A tyrosine on one of the target's helices stood out at the site, with antibody light-chain loops gathered around its ring. The target was a bacterial ribbon-helix-helix protein containing a CopG domain, and the binder was an antibody Fv.

Target sequence: MIFLNKESDKKVRIKVRLYEEESEKLKRCASACGLSQSALIRQLCKGKAPKPQPQKEFWELLNALYDVHNSFQKCSKYEPSALEICKEIECLILDLQEAG

Starting design: VH: DVQLQESGPSLVKPSQTLSLTCSVTGDSISRDRWSWIRKFPGNRLEYMGYVNYSGRTYYNPSLKSRISITRDTSKNQYYLDLNSVTTEDTATYYCANLQYGYWGQGTLVTVSA VL: DIVLTQSPATLSVTPGNSVSLSCRASQSVINWVHWYQQKSHESPRLLIKYEDTLESGIPSRFRGRGRGTRFRLSINSVETEDFGMYFCQQSFILPYTFGGGTKLEIK

Backbone model:
Amino acid sequence: MIFLNKESDKKVRIKVRLYEEESEKLKRCASACGLSQSALIRQLCKGKAPKPQPQKEFWELLNALYDVHNSFQKCSKYEPSALEICKEIECLILDLQEAG
Amino acid sequence: DVQLQESGPSLVKPSQTLSLTCSVTGDSISRDRWSWIRKFPGNRLEYMGYVNYSGRTYYNPSLKSRISITRDTSKNQYYLDLNSVTTEDTATYYCANLQYGYWGQGTLVTVSA
Amino acid sequence: DIVLTQSPATLSVTPGNSVSLSCRASQSVINWVHWYQQKSHESPRLLIKYEDTLESGIPSRFRGRGRGTRFRLSINSVETEDFGMYFCQQSFILPYTFGGGTKLEIK
Repeated sequence: MIFLNKESDKKVRIKVRLYEEESEKLKRCASACGLSQSALIRQLCKGKAPKPQPQKEFWELLNALYDVHNSFQKCSKYEPSALEICKEIECLILDLQEAG
Repeated sequence: DVQLQESGPSLVKPSQTLSLTCSVTGDSISRDRWSWIRKFPGNRLEYMGYVNYSGRTYYNPSLKSRISITRDTSKNQYYLDLNSVTTEDTATYYCANLQYGYWGQGTLVTVSA
Repeated sequence: DIVLTQSPATLSVTPGNSVSLSCRASQSVINWVHWYQQKSHESPRLLIKYEDTLESGIPSRFRGRGRGTRFRLSINSVETEDFGMYFCQQSFILPYTFGGGTKLEIK
């Protein structure tokens, strides 16, 4: 479930259907970054790379991003908008690799 | 339409600096990552590095401290400097945005005495 | 660095026949392999992203398959315009690396 949640900004609720595996990967990625799922999705939509902490979480986040990208890339055959999410994840993977 | 065009000298002497410009039209270089790739005689391609949306760079470790990639967002251009070249740096040099599959036409640079 | 090994180095084919080009990675890259075509005096042209996703405008006779360390590009019923060099490239981890290429030439 995805929604925008910040009082100073107008937020719109959206509902997205994810396969169970995709939902689990998103949950793990948000946890690795210390973010809620909504906060992670908002950062991804803005093209921002979340920063992991500490070194173990860095590799967990990177691996989770590969998994999430694979899930969205497979979904792109049925939902073309998933391609834009893939591009944002690609940028985040590179941002993390630059930092590591 | 996004177009990338390499420009610079086609002949460079050993030990000098190879300097190239990529001019980009149809998109802004202040977004995404903008790369340099080279193709050696014999068709071997080497990824050289990029400059990203914030002006930070990544360089292939194989080039160590010889490479510098910079940009000028007001001219929508980014640049390659490769120091201390040898004849082994003779190659066709491409600028590219790999995420979207944009490539320049390539420019052959020969390093020769 | 991840080494991509392409085989064969040269593949001769009569137009109308089908071919398959191989790319093997030195470690798993999951599906982070892309295929390029490069004709003489041209820049590389992206054909397929992420193992099997055909780029817009690329004929459906091109097909990618693979996962992990083994990848193939198939061309069903080769046309005269398909002759040239083919490269695989990985974007799993920096630095990006390319295969040594396969030259597709007329038999």

Every structure and outcome here reflected a model's prediction of the interface, not a laboratory measurement. Numbering ran sequentially along each chain, with binder residues marked heavy or light. Each mutant was made from, and compared with, the reference, meaning the best design up to that point.

At the start, light I30, W32 and F92 surrounded that tyrosine, target Y66. Light Y50 and heavy Q99 hydrogen-bonded to target E90, while heavy R33 paired with target D95 and E98.

Where light I30V and light Y50R were made, predicted affinity fell sharply. Light I30 had rested on target Y66, and the light Y50 ring had lain against target H69, Q73 and E90. The mutant could not be placed with confidence, so its contacts were unknown. Losing the ring may have cost more than an arginine near E90 could repay, but neither mutation was isolated.

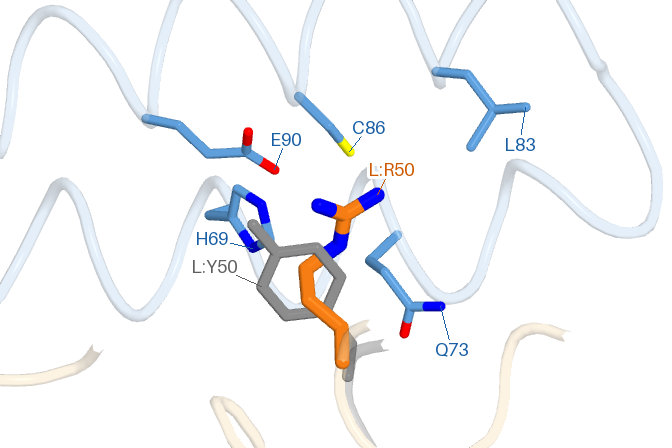
Light Y50R laid onto the reference pose near target H69, Q73 and E90, with the old side chain gray, the new one orange and target residues blue. Dashes in these pictures mark polar contacts in a single prediction; the text goes by what most predictions agree on, which may be fewer bonds.

The light I30R mutant was predicted to associate with the target more readily than the reference. Arginine kept the packing against target Y66 and added a salt bridge to neighbouring D67. Its long aliphatic stem apparently did the isoleucine's job while its charged tip reached the acid. This mutant became the reference.

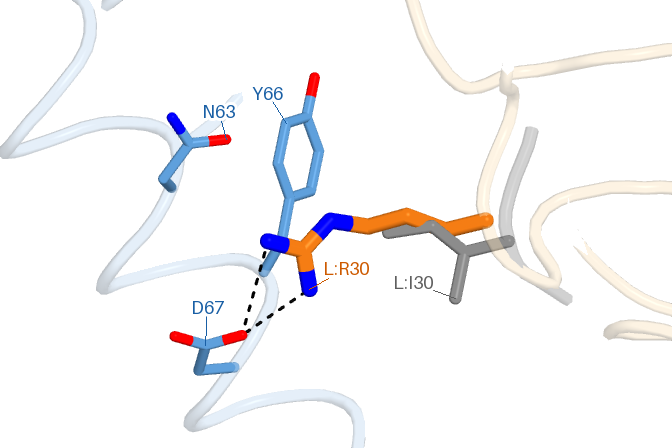
Light I30R beside target N63, Y66 and D67.

When light F92I and light I93E were introduced, the computed verdict was severe impairment. Light I92 kept the backbone hydrogen bonds to target Y66 and Q97 and still leaned on Y66, but light E93 gave up the packing on target W59 and only grazed Q97. Light L94 lost its hold on target L94 and Q97, although new hydrogen bonds joined light R30 to target N63 and the light S91 backbone to Q97. The added charge or the lost ring may have unsettled the loop.

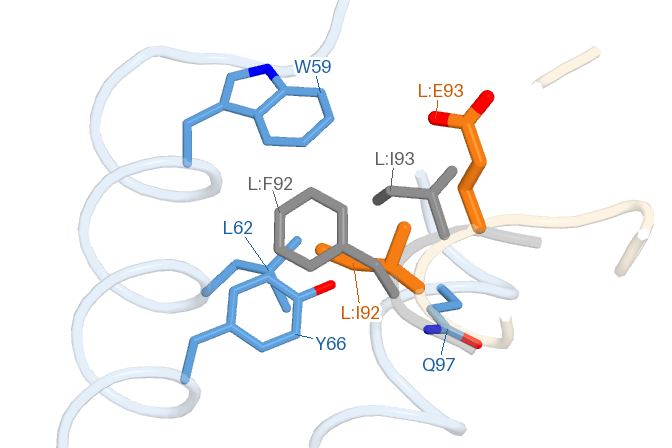
Light F92I and I93E with target W59, L62, Y66 and Q97.

Once the binder acquired heavy R33K, the modelled complex was far less stable. Lysine still lay against target L94, but the salt bridges to D95 and E98 disappeared, as did the packing of heavy Q99 on target K87 and light I93 on target W59. Positive charge alone seemed insufficient: spanning these acids probably required the reach and breadth of arginine's guanidinium group.

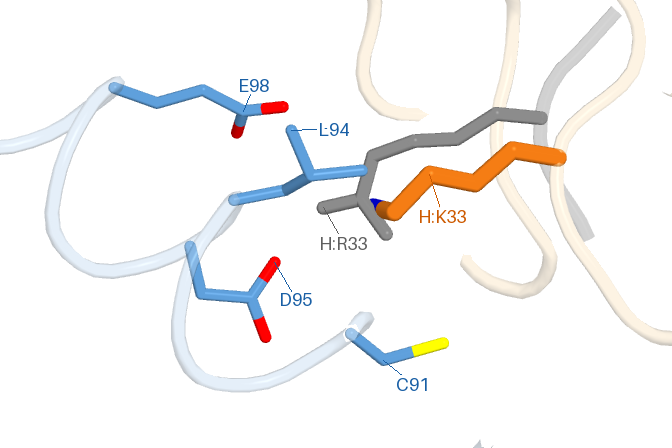
Heavy R33K with target C91, L94, D95 and E98.

The affinity of the mutant carrying heavy Y53W and heavy Y100M was estimated to be far below the reference's. Tryptophan settled against target C91 but lacked the tyrosine's hydrogen bond to D95. Methionine found no lasting contact where heavy Y100 had lain along target K87. Either loss could have contributed.

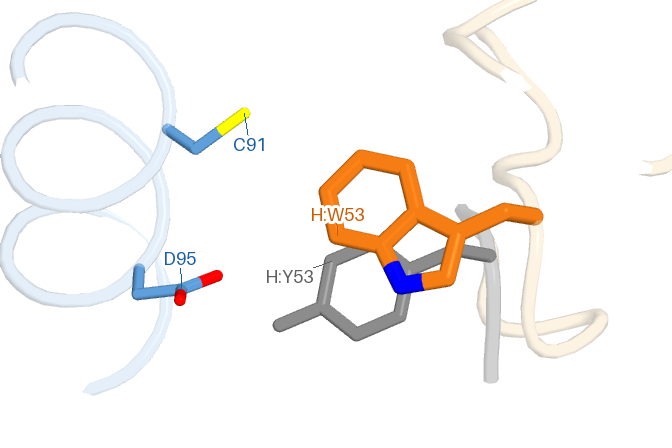
Heavy Y53W beside target C91 and D95.

Where light R30P and light D52F were made, expected affinity dropped steeply. Proline surrendered the contacts with target Y66 and D67. Phenylalanine packed against target Q73 and K74, whereas the aspartate had only skimmed K77. Elsewhere, light N31 gained contact with target N70, and light S91 and Y96 with Q97, while heavy Y50, heavy Q99 and light I93 lost packing. Removing the arginine was a plausible cause, though the phenylalanine could not be cleared.

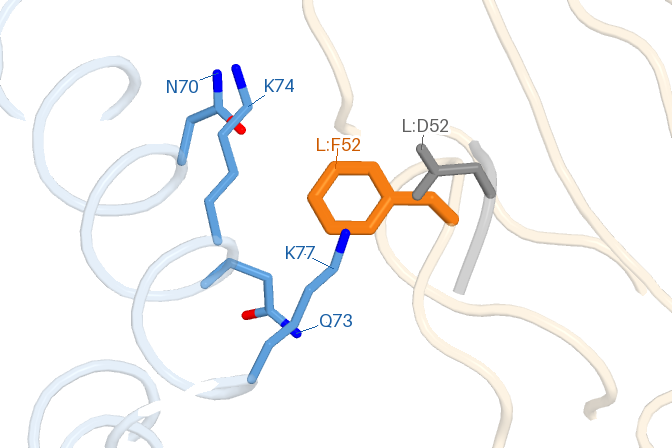
Light D52F among target N70, Q73, K74 and K77.

The light L94D mutant was predicted to associate far less readily than the reference. The leucine had packed against the target's own L94, with its backbone hydrogen-bonded to target Q97. No reliable pose emerged for the mutant, but a carboxylate would presumably have been costly to strip of water against that hydrophobic side chain.

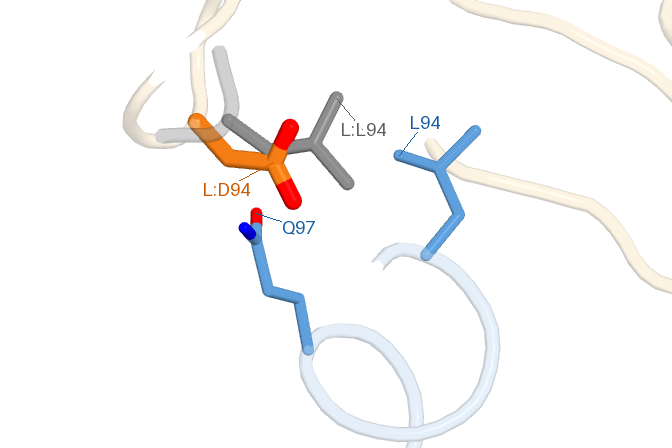
Light L94D laid onto the reference pose beside target L94 and Q97.

When light I93M was introduced, the predicted verdict for binding was essentially no change. Methionine retained the contact with target W59 and also reached Q97. The extra packing brought no evident benefit, and the reference kept its isoleucine.

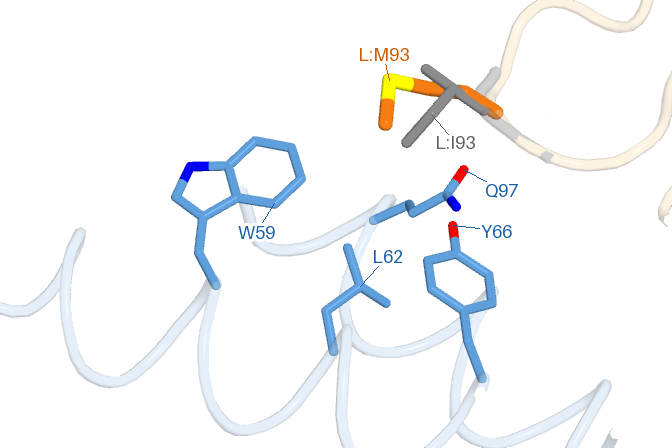
Light I93M with target W59, L62, Y66 and Q97.

With light I93L and light Y96F acquired, the complex was computed to be more stable. Leucine only brushed target W59, Y66 and Q97, where isoleucine had packed on W59, and phenylalanine met target L94 as tyrosine had. These contacts did not explain the gain. Shedding a hydroxyl beside a hydrophobic residue may have helped, but neither mutation was tested alone. Both joined light I30R in the new reference.

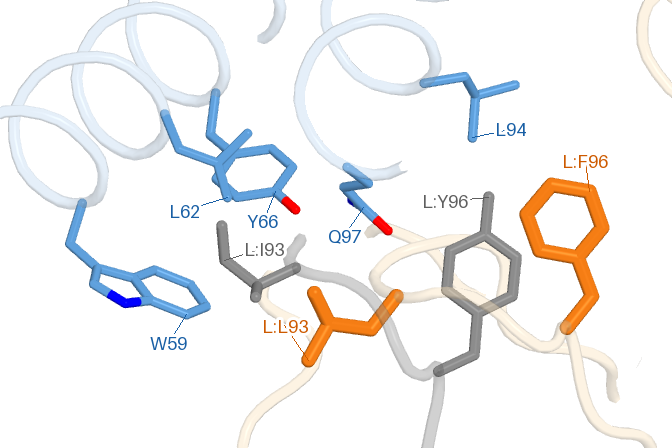
Light I93L and Y96F with target W59, Y66, L94 and Q97.

The affinity of the heavy S28L and heavy R31K mutant was estimated to be close to the reference's. Neither position in this first heavy-chain loop held a steady contact with the target before or after, which probably accounted for the indifference. The pair was not kept.

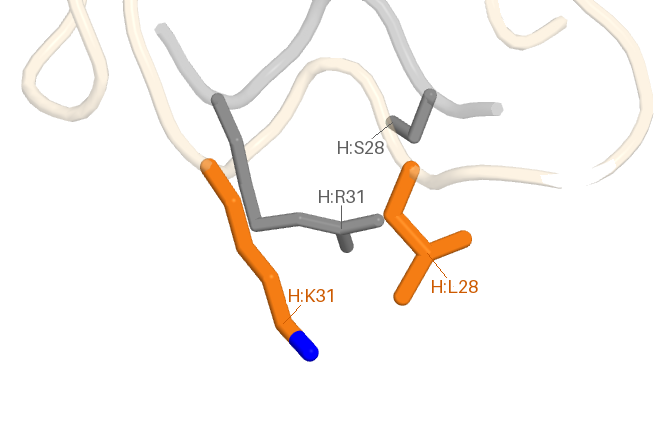
Heavy S28L and R31K, with no target residue close enough to be drawn.

Where light R30N and light L93I were made, predicted affinity declined. Asparagine, shorter and uncharged, lost the salt bridge to target D67 and scarcely reached Y66, while the restored isoleucine packed on target W59 again. The result fitted the earlier benefit of arginine at light 30, although the reversion at light 93 may have shared in it.

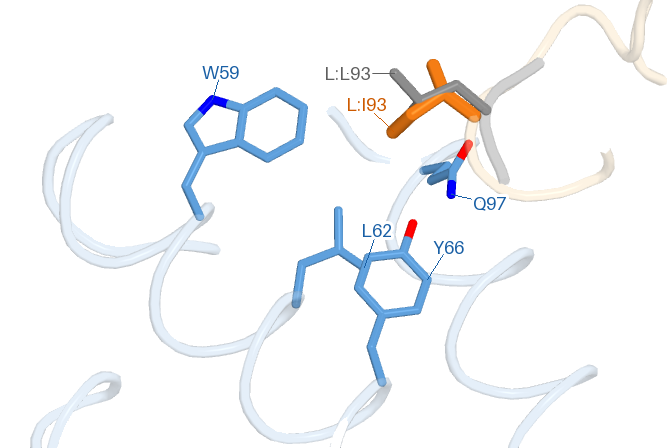
Light L93I near target W59, L62, Y66 and Q97.

The mutant with heavy Y50I and light R30S was expected to associate much less readily than the reference. Heavy Y50 had offered target E98 a hydrogen bond and a ring to lie against, and isoleucine left only a glancing touch. Serine at light 30 held neither target Y66 nor D67. Polar contacts thus vanished on both chains, and their costs could not be separated.

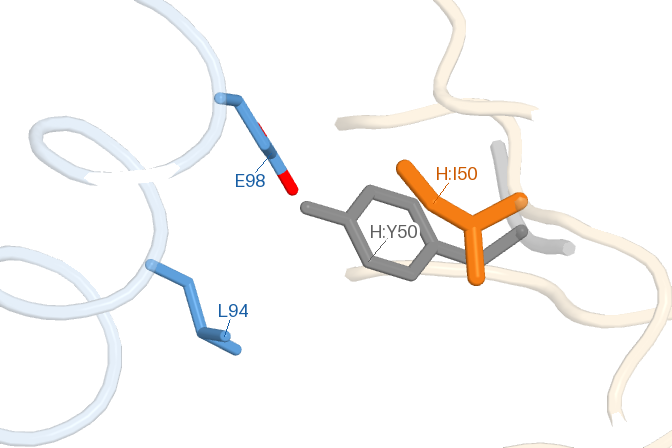
Heavy Y50I beside target L94 and E98.

When heavy S28L was introduced alone, the modelled verdict was no appreciable change. Leucine, like serine, made no persistent contact with the target, so its added hydrophobic surface apparently had nothing to cover. The reference stood.

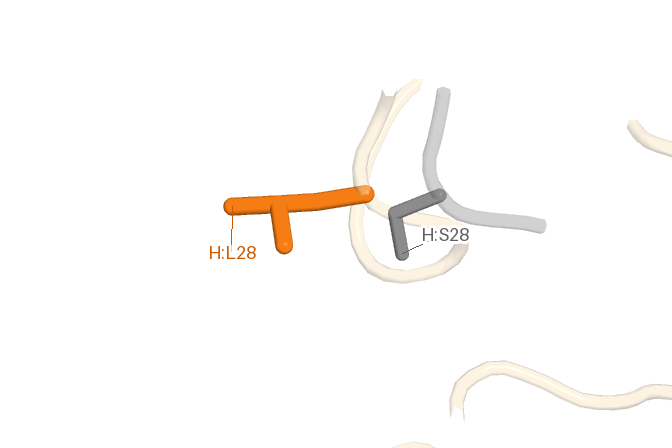
Heavy S28L, with no target residue within drawing distance.

After the binder acquired heavy Y100L and light T53L, the complex was predicted to be about as stable as before. Heavy L100 hardly met target K87, and heavy Q99 lost part of its grip on that residue. Light L53 replaced a hydrogen bond to target Q73 with packing, while light N31 picked up a hydrogen bond to Q73. Light K49 also no longer sat close to the like charge of target K87. Gains and losses may have cancelled, and neither mutation was retained.

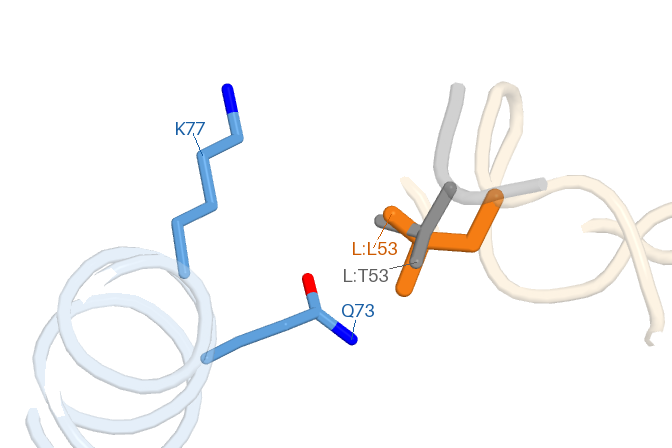
Light T53L beside target Q73 and K77.

The light L93F mutant's affinity was estimated to be near that of the reference. Phenylalanine packed against target W59, L62 and Q97, where leucine had made only faint contacts. As with methionine, fuller packing here did not translate into a better prediction, and leucine stayed.

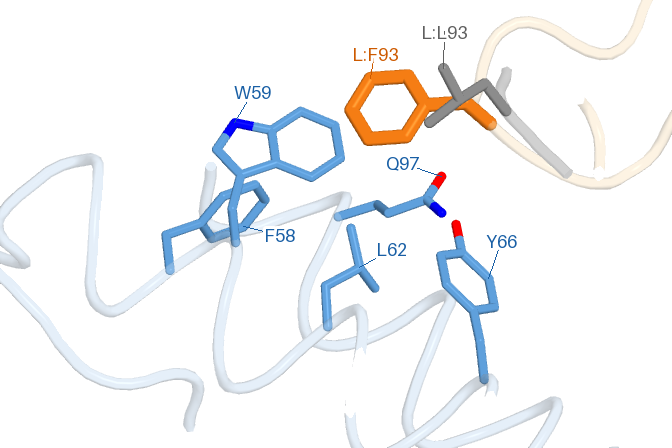
Light L93F among target F58, W59, L62, Y66 and Q97.

Where heavy R31K and heavy Y100L were made, computed affinity was roughly preserved. Heavy 31 remained out of steady contact, leucine lost the tyrosine's packing on target K87, and light K49 was again relieved of its closeness to K87. The reference was unchanged. The heavy Y100 ring appeared dispensable, which pointed toward heavy Y53W in the earlier large loss, though methionine need not have behaved like leucine.

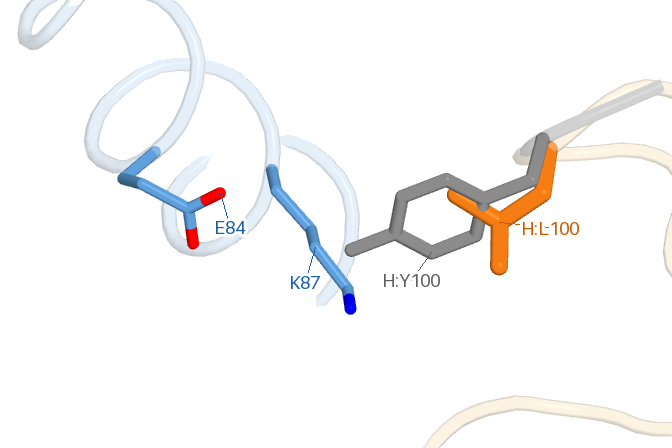
Heavy Y100L near target E84 and K87.

The best design overall carried light I30R, I93L and Y96F. It was predicted to bind far better than the starting design, with a confidently modelled interface.

Final design: VH: DVQLQESGPSLVKPSQTLSLTCSVTGDSISRDRWSWIRKFPGNRLEYMGYVNYSGRTYYNPSLKSRISITRDTSKNQYYLDLNSVTTEDTATYYCANLQYGYWGQGTLVTVSA VL: DIVLTQSPATLSVTPGNSVSLSCRASQSVRNWVHWYQQKSHESPRLLIKYEDTLESGIPSRFRGRGRGTRFRLSINSVETEDFGMYFCQQSFLLPFTFGGGTKLEIK

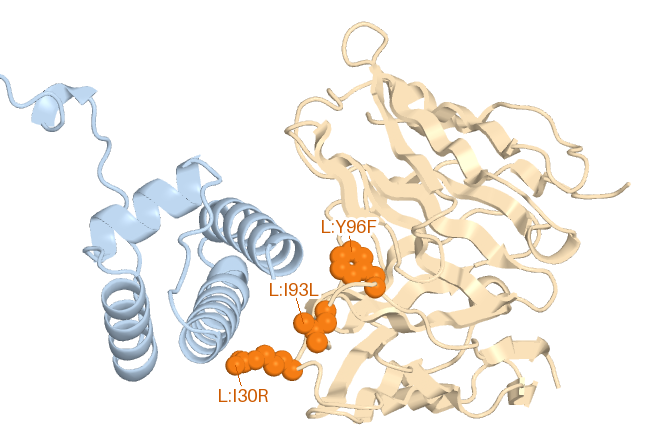
The whole final complex, with the target pale blue, the binder pale orange and the side chains changed by light I30R, I93L and Y96F as orange spheres.

Taken together, the predictions favored a binder that met the target's acids with arginines and tyrosines. The clearest evidence came from single mutations: light R30 reached target D67 while covering Y66, and heavy R33 spanned target D95 and E98 as lysine did not. Heavy Y50, heavy Y53 and light Y50 hydrogen-bonded to target E98, D95 and E90 respectively, and seemed worth keeping, though each was replaced only alongside another mutation. Light W32 and heavy Q99 were closely engaged but never varied.

The predictions also favored nonpolar cover for target Y66 and L94, supplied by light F92 at the former and light L94 and F96 at the latter. Light 93 accepted several hydrophobic side chains without rewarding extra bulk, and the changes at heavy 28 and 31, like leucine at heavy 100 and light 53, made little difference. The changes to avoid were an acid at light 94 and possibly light 93, short or uncharged replacements for light R30, and any that stripped the target's carboxylates of their partners.